Designing a minibinder against a Pseudoalteromonas capsid cement protein

A surface made largely of serine-rich loops poses an awkward chemical problem. It offers little hydrophobic area to bury, and its hydroxyls and backbone groups are already well served by water. The site on this Pseudoalteromonas capsid cement protein was of that kind, with a few larger nonpolar side chains among many small residues.

Target sequence, possibly one domain of the protein: MKNYIQDGKSLEFTAPTGGVVSGNLYIIGSTVVIASVSAEEGERFNGRTEGVFELPKVASVSAGEGDAAKWLTSSKSVSSASGSKVVGVFAVPAIATETTCTVRLVQTVVA

Starting binder, a helical protein of 68 residues: NNSARRFERLVAEFHRLIAEFENASPEELRRILARAERLLQEPGAGPENEALREDIRVLMAAIRRRLQ

Modelled complex:
Amino acid sequence: MKNYIQDGKSLEFTAPTGGVVSGNLYIIGSTVVIASVSAEEGERFNGRTEGVFELPKVASVSAGEGDAAKWLTSSKSVSSASGSKVVGVFAVPAIATETTCTVRLVQTVVA
Amino acid sequence: NNSARRFERLVAEFHRLIAEFENASPEELRRILARAERLLQEPGAGPENEALREDIRVLMAAIRRRLQ
């Protein structure tokens, strides 16, 4: 296949204002990214665009398996109830008192 | 400092609104919306506060859709 390059499961990005920390979630353009390494603002870094990750969760909400995982930028945390961007789905249920959750990343772009 | 403590209190109130929203009746949704409208005016300047305002606006839009 002449136009194939790669699977796109890990891509290279430019670190945004403030840099990135390994393991944290970033939204770069329309792409949801888990940083594979730490990098300073302006540096190139590799990030995961798919996979299952443990992420911070707002403790006030619960979720069922398969519920939409939405990002709250102000809290740097996942919510099942409200958030500006869907970053994936809950891979297992989460109870309200938990402060972390398990999310399968799902890339969403509205054209 | 007082700004950071204030921001943390506003985030905590916002999280309470999210929790109440999850299973709210129409009457509860109207009260949550009023509280969100008041909360929206509290954050100060800067990117953290603007992110909080945006997250509050998203909740308010979700409440209004459910009340239709």

All structures and binding outcomes here came from computational prediction, and none was measured in an experiment. Each step added mutations to the best design so far and was judged against it. The binder faced the target with helices 1 and 3.

Step 1. In L10Q/F14L/V58T/R65Q, the binder's Phe14 had rested on target Leu72 and its Val58 on target Gly83 and Ser84, while Leu10 and Arg65 had no steady contact. Predicted binding was essentially unchanged, and the set was dropped. Leu14 only grazed target Ser74, Thr58 lay against Gly83, and the binder's Ile18 gained contact with target Ser82. Small losses and gains may have cancelled.

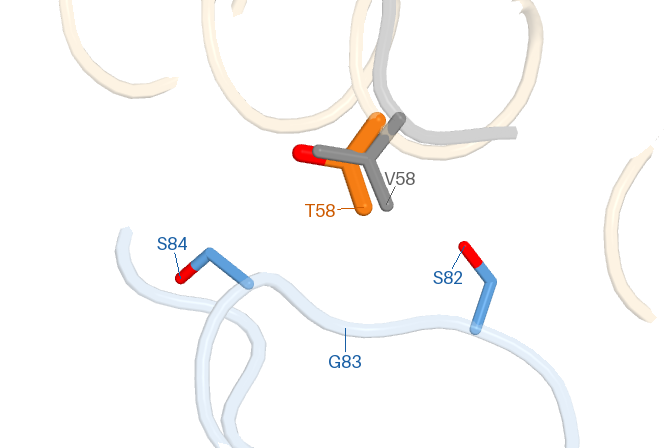
V58T beside target Ser82, Gly83 and Ser84, with the old side chain in gray, the new one in orange and target residues in blue. Throughout, dashed lines are the polar contacts of just the one model drawn; the text goes by what most predictions agree on, which may be fewer bonds.

Step 2. L52M replaced a helix 3 leucine that sat against target Ser74. The calculation disfavored it, so the leucine stayed. Met52 hardly reached Ser74, suggesting that a flexible, unbranched chain filled this spot less well than leucine.

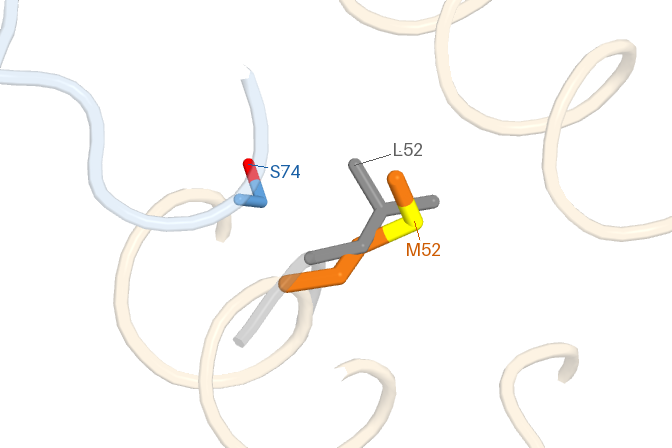
L52M next to target Ser74.

Step 3. V11A/I18F/E22Q/D55F changed four binder residues. Val11 had brushed target Ser75, Ile18 had lightly touched several residues including Leu72, and Glu22 had hydrogen-bonded to Ser62. Asp55 had lain against target Leu72 and hydrogen-bonded to the Thr73 and Ser74 backbone and the Ser74 side chain. The set was predicted to diminish binding severely and was discarded. No reliable binding mode emerged. Phenylalanine cannot make the hydrogen bonds of Asp55, which made D55F a plausible cause, though it was not isolated.

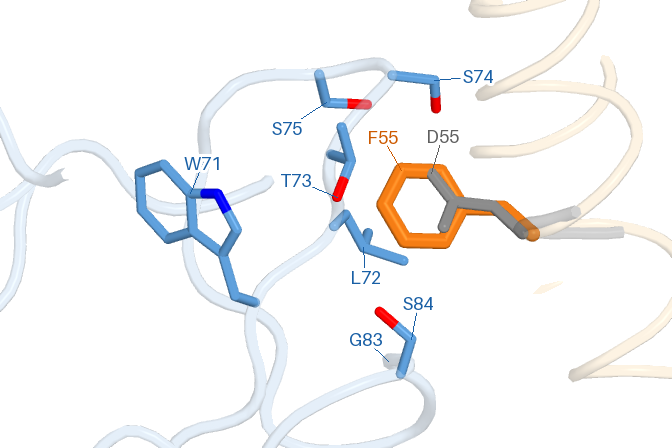
D55F laid onto the earlier design's pose, with target Trp71 through Ser75, Gly83 and Ser84.

Step 4. F14S removed the binder's aromatic ring from target Leu72. The predicted effect was negative, and Phe14 remained. Ser14 made no lasting contact. A small polar residue probably supplied too little nonpolar bulk here, and serine is also a weak helix former.

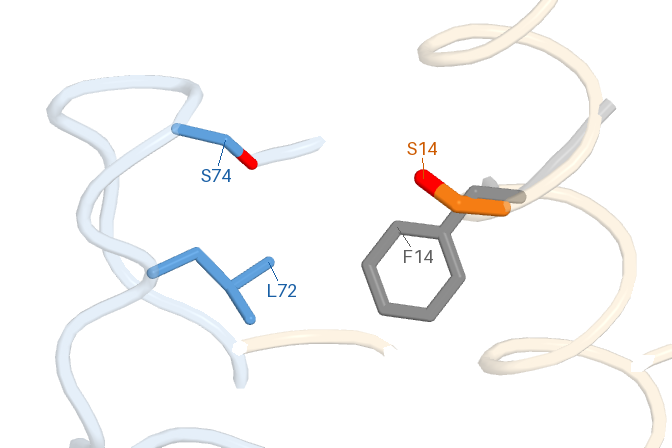
F14S near target Leu72 and Ser74.

Step 5. E22Q turned the helix 1 glutamate that bonded to target Ser62 into its neutral amide. This was expected to enhance affinity, and it became the best design so far. Gln22 lay against target Val61 and hydrogen-bonded to Ser80 and the Ser62 backbone, while the binder's Leu59 gained contact with target Ser82. An amide both donates and accepts hydrogen bonds and is cheaper to bury than a carboxylate, which probably helped it bridge the two loops.

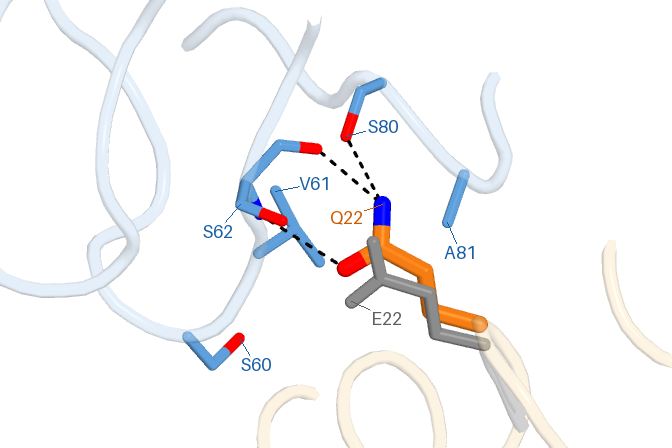
E22Q among target Ser60, Val61, Ser62, Ser80 and Ala81.

Step 6. A62D put a carboxylate on helix 3, where the binder's Ala62 had made no steady contact. The calculation showed no real difference, and the mutation was not kept. Asp62 hydrogen-bonded to target Ser82 and Gln22 reached target Ala81, but Leu59 lost its contact with Ser82. The new bond may only have paid for the lost packing and displaced water.

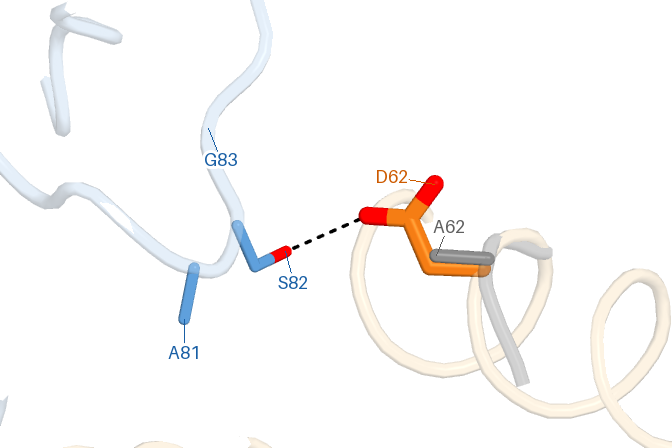
A62D beside target Ala81, Ser82 and Gly83.

Step 7. I18M/L52E/D55N/L59F altered the binder's Ile18, Leu52 and Leu59, which touched target Leu72, Ser74 and Ser82 respectively, along with Asp55 and its bonds to Thr73 and Ser74. Affinity was expected to fall sharply, and the set was rejected. The complex could not be modelled with confidence. Asparagine has only one acceptor oxygen and may have failed to replace aspartate, but any of the other mutations could have contributed.

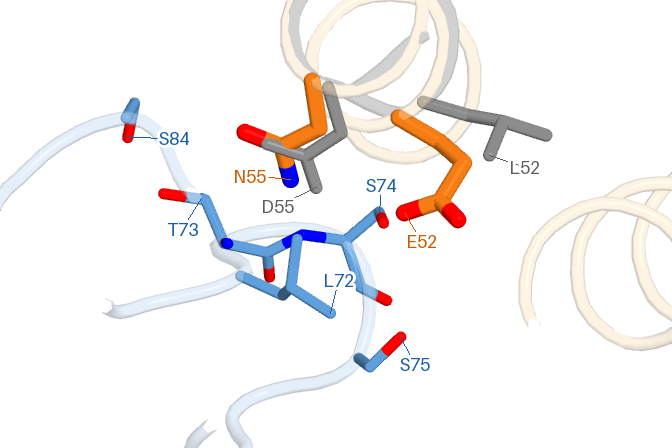
D55N and L52E laid onto the earlier design's pose, with target Leu72 through Ser75 and Ser84.

Step 8. A34P/A62D changed two binder alanines, in helices 2 and 3, neither in steady contact with the target. The pair was predicted to boost binding, and both were carried forward. Asp62 again bonded to target Ser82, with the same shifts at Gln22 and Leu59 as in step 6, and Pro34 made no steady contact. Since A62D alone had been neutral, the gain apparently needed the proline, alone or in combination. The contacts did not explain it, and proline within a helix is usually disruptive.

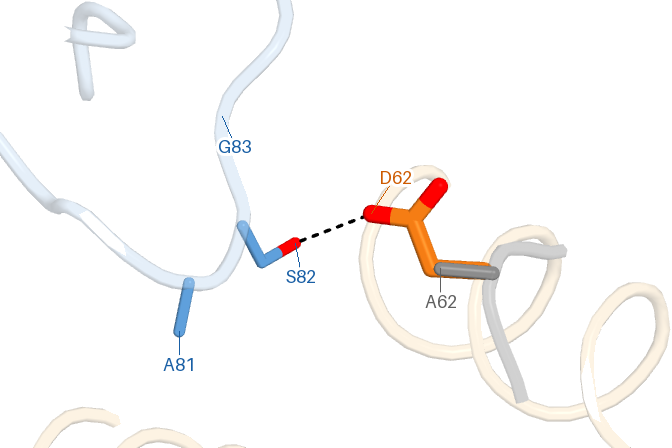
A62D with target Ala81, Ser82 and Gly83.

Step 9. A51D/V58T made two helix 3 residues more polar: Ala51, which touched target Thr73 and Ser74, and Val58, which touched Gly83 and Ser84. The predicted effect was neutral, and neither was retained. Asp51 kept the alanine's contacts without adding a hydrogen bond, and Thr58 held only Gly83. Position 51 seemed to have room for a charge but no use for it.

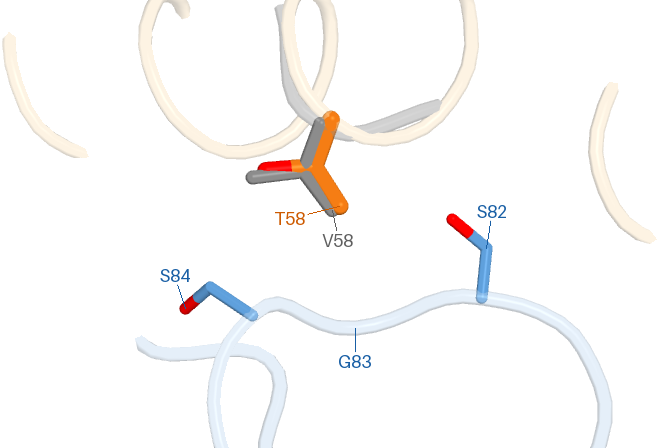
V58T facing target Ser82, Gly83 and Ser84.

Step 10. V58T by itself swapped a methyl for a hydroxyl on the binder valine lying over target Gly83 and Ser84. The calculation favored neither version, so valine stayed. Thr58 preserved both contacts, probably because the two side chains have almost the same branched shape.

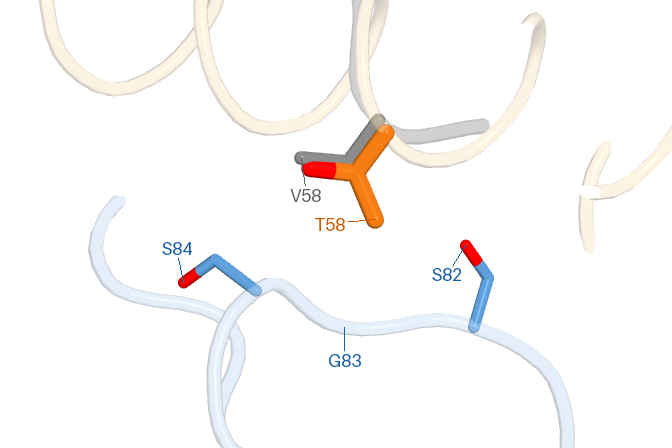
V58T against the target's Ser82, Gly83 and Ser84.

Step 11. A19R/D55F/V58I/L59N changed the binder's Ala19, which touched target Ser60, and Asp55, bonded to Thr73 and Ser74. It also changed Val58, over target Gly83 and Ser84, and Leu59, which skimmed Ser82. The calculation strongly disfavored the set, and it was abandoned. No dependable placement was found, as with every variant lacking Asp55. That again pointed to the aspartate, although a long arginine in place of Ala19 could also have caused crowding.

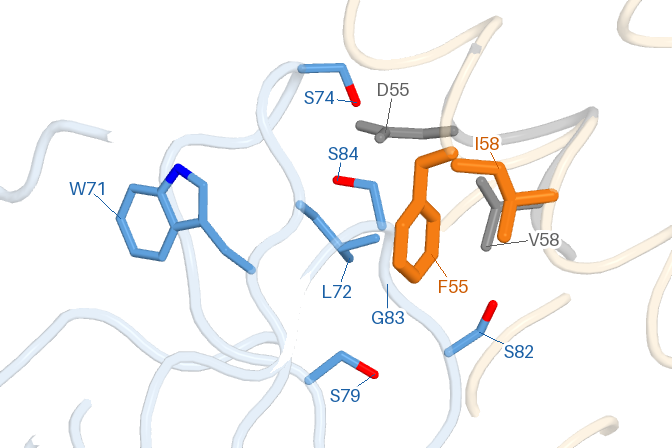
D55F and V58I laid onto the earlier design's pose, with target residues including Trp71, Leu72, Ser74, Gly83 and Ser84.

Step 12. I18V/A19S/Q22I/V58T involved the binder's Ile18 on target Leu72, Ala19 on Ser60 and Val58 on Gly83 and Ser84. Gln22 had touched target Val61 and Ala81 and bonded to Ser62 and Ser80. The predicted effect was strongly negative, and nothing was kept. Ile22 retained the nonpolar contacts but neither hydrogen bond, Val18 no longer reached Leu72, and Thr58 touched only Gly83. Ser19 gained a bond to the Ser60 backbone, which was apparently too little to offset those losses.

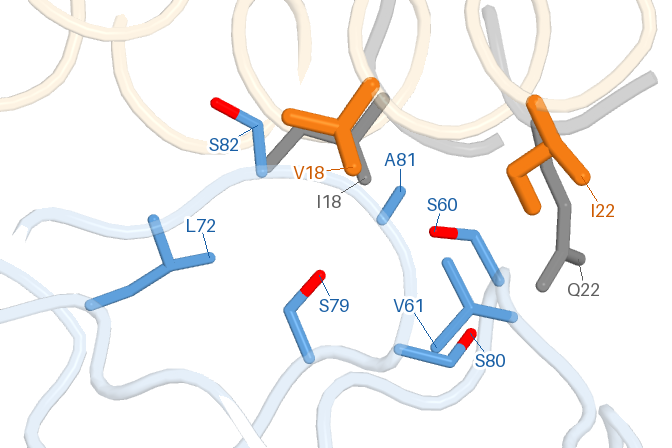
Q22I and I18V with target Ser60, Val61, Leu72 and Ser79 through Ser82.

Step 13. E37Q/V58T neutralized a helix 2 glutamate that had no steady target contact and again replaced the binder valine over target Gly83 and Ser84. Expected affinity stayed about level, and the pair was left out. Gln37 stayed clear of the interface and Thr58 kept both contacts, in line with step 10.

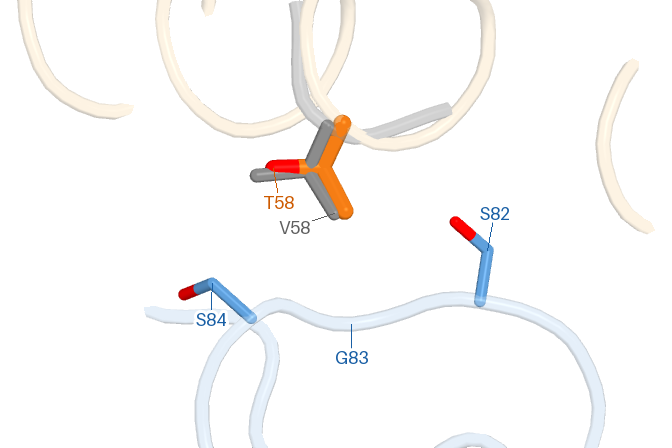
V58T alongside target Ser82, Gly83 and Ser84.

Step 14. F14K/V58I replaced the binder's ring on target Leu72 and enlarged its valine on Gly83 and Ser84. The pair was expected to reduce affinity greatly and was not adopted. Lys14 hydrogen-bonded to target Ser74 and Ser75, Ile58 kept the valine's contacts, and Ile18 gained Ser82. Those bonds probably did not repay the cost of bringing a charge into a nonpolar position, though a contribution from Ile58 could not be excluded.

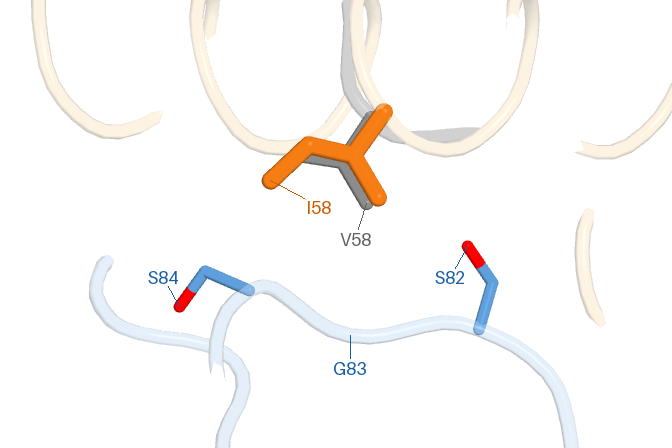
V58I beside target Ser82, Gly83 and Ser84.

Step 15. Q22T/V58A shortened the binder's Gln22, which bridged target Ser62 and Ser80, and its Val58, which covered Gly83 and Ser84. Binding was predicted to diminish markedly, so both original residues stayed. Thr22 lost the hydrogen bonds and only brushed target Val61 and Ala81, while Ala58 touched Ser84 alone. Both side chains seemed too short, but their effects could not be separated.

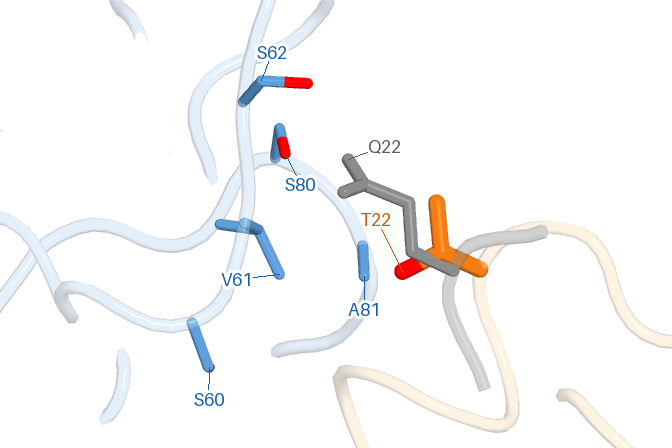
Q22T among target Ser60, Val61, Ser62, Ser80 and Ala81.

Step 16. R9A/L10N/F14L/V58T changed the binder's Arg9 and Leu10, neither in steady contact, plus Phe14 on target Leu72 and Val58 on Gly83 and Ser84. The calculation favored this set, making it the best design so far. Ala9 and Asn10 stayed off the interface, Leu14 grazed target Ser74, Thr58 kept both contacts, and Ile18 added Ser82. A similar set had been neutral in step 1, on an earlier background, so the contacts did not account for the gain and no single mutation could be credited. Leucine's nonpolar bulk may explain why it was tolerated at position 14 even without touching Leu72.

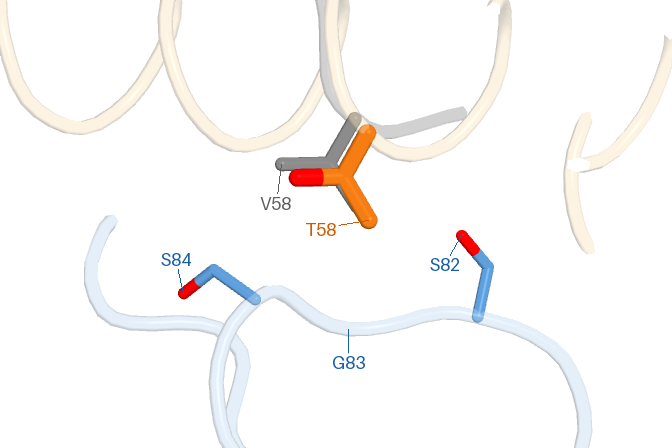
V58T with target Ser82, Gly83 and Ser84.

Step 17. I18W placed an indole where the binder's Ile18 sat between target Leu72 and Ser82. The predicted effect was heavily negative, and isoleucine was retained. The modelled complex no longer had a trustworthy arrangement. Tryptophan was most likely too large for the space and held the neighboring binder residues away from their partners.

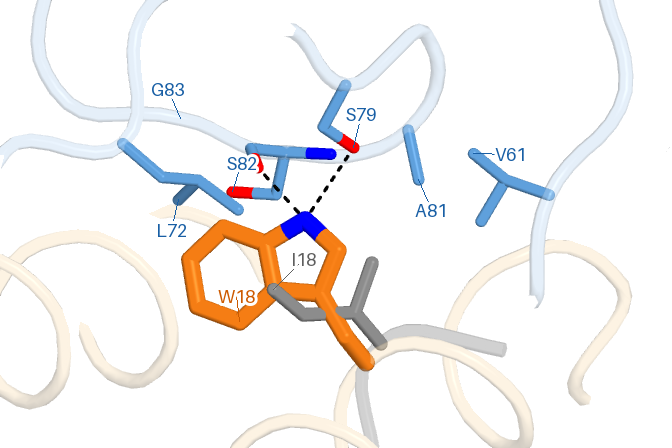
I18W with target Val61, Leu72, Ser79, Ala81, Ser82 and Gly83.

The best design overall came from step 16 and carried R9A/L10N/F14L/E22Q/A34P/V58T/A62D. It was predicted to bind far better than the starting design, with a confidently modelled interface.

Final sequence: NNSARRFEANVAELHRLIAEFQNASPEELRRILPRAERLLQEPGAGPENEALREDIRTLMADIRRRLQ

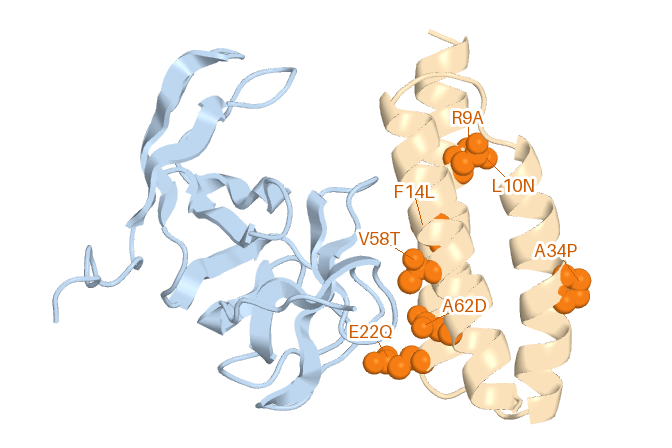
The whole final complex, with the target in pale blue, the binder in pale orange and side chains that differ from the start as orange spheres.

For this target, the predictions favored well-placed hydrogen bonds surrounded by modest nonpolar side chains. On binder helix 1, the clearest preference was glutamine at 22, long and polar enough to link target Ser62 and Ser80. Isoleucine suited position 18, between target Leu72 and Ser82, and position 14 accepted phenylalanine or leucine. The binder's His15 touched target Val58 and bonded to Ser75, Ala19 met Ser60, and Phe21 covered Ala81, though none of these was tested alone.

On binder helix 3, the predictions favored keeping Asp55 against the target's Thr73 and Ser74 backbone, with the caveat that it was only ever changed alongside other residues. Leucine was preferred to methionine at 52, and a compact, branched valine or threonine fitted at 58, over target Gly83 and Ser84. The binder's Ala51 and Glu54 added contacts, and its Asp62 bonded to target Ser82 without a predicted benefit of its own.

The calculations argued against tryptophan at binder position 18, serine at 14 and methionine at 52. Less directly, they argued against lysine at 14, a short or purely nonpolar residue at 22, and replacing Asp55. A new hydrogen bond to one of the target's many serines did not by itself guarantee better predicted binding.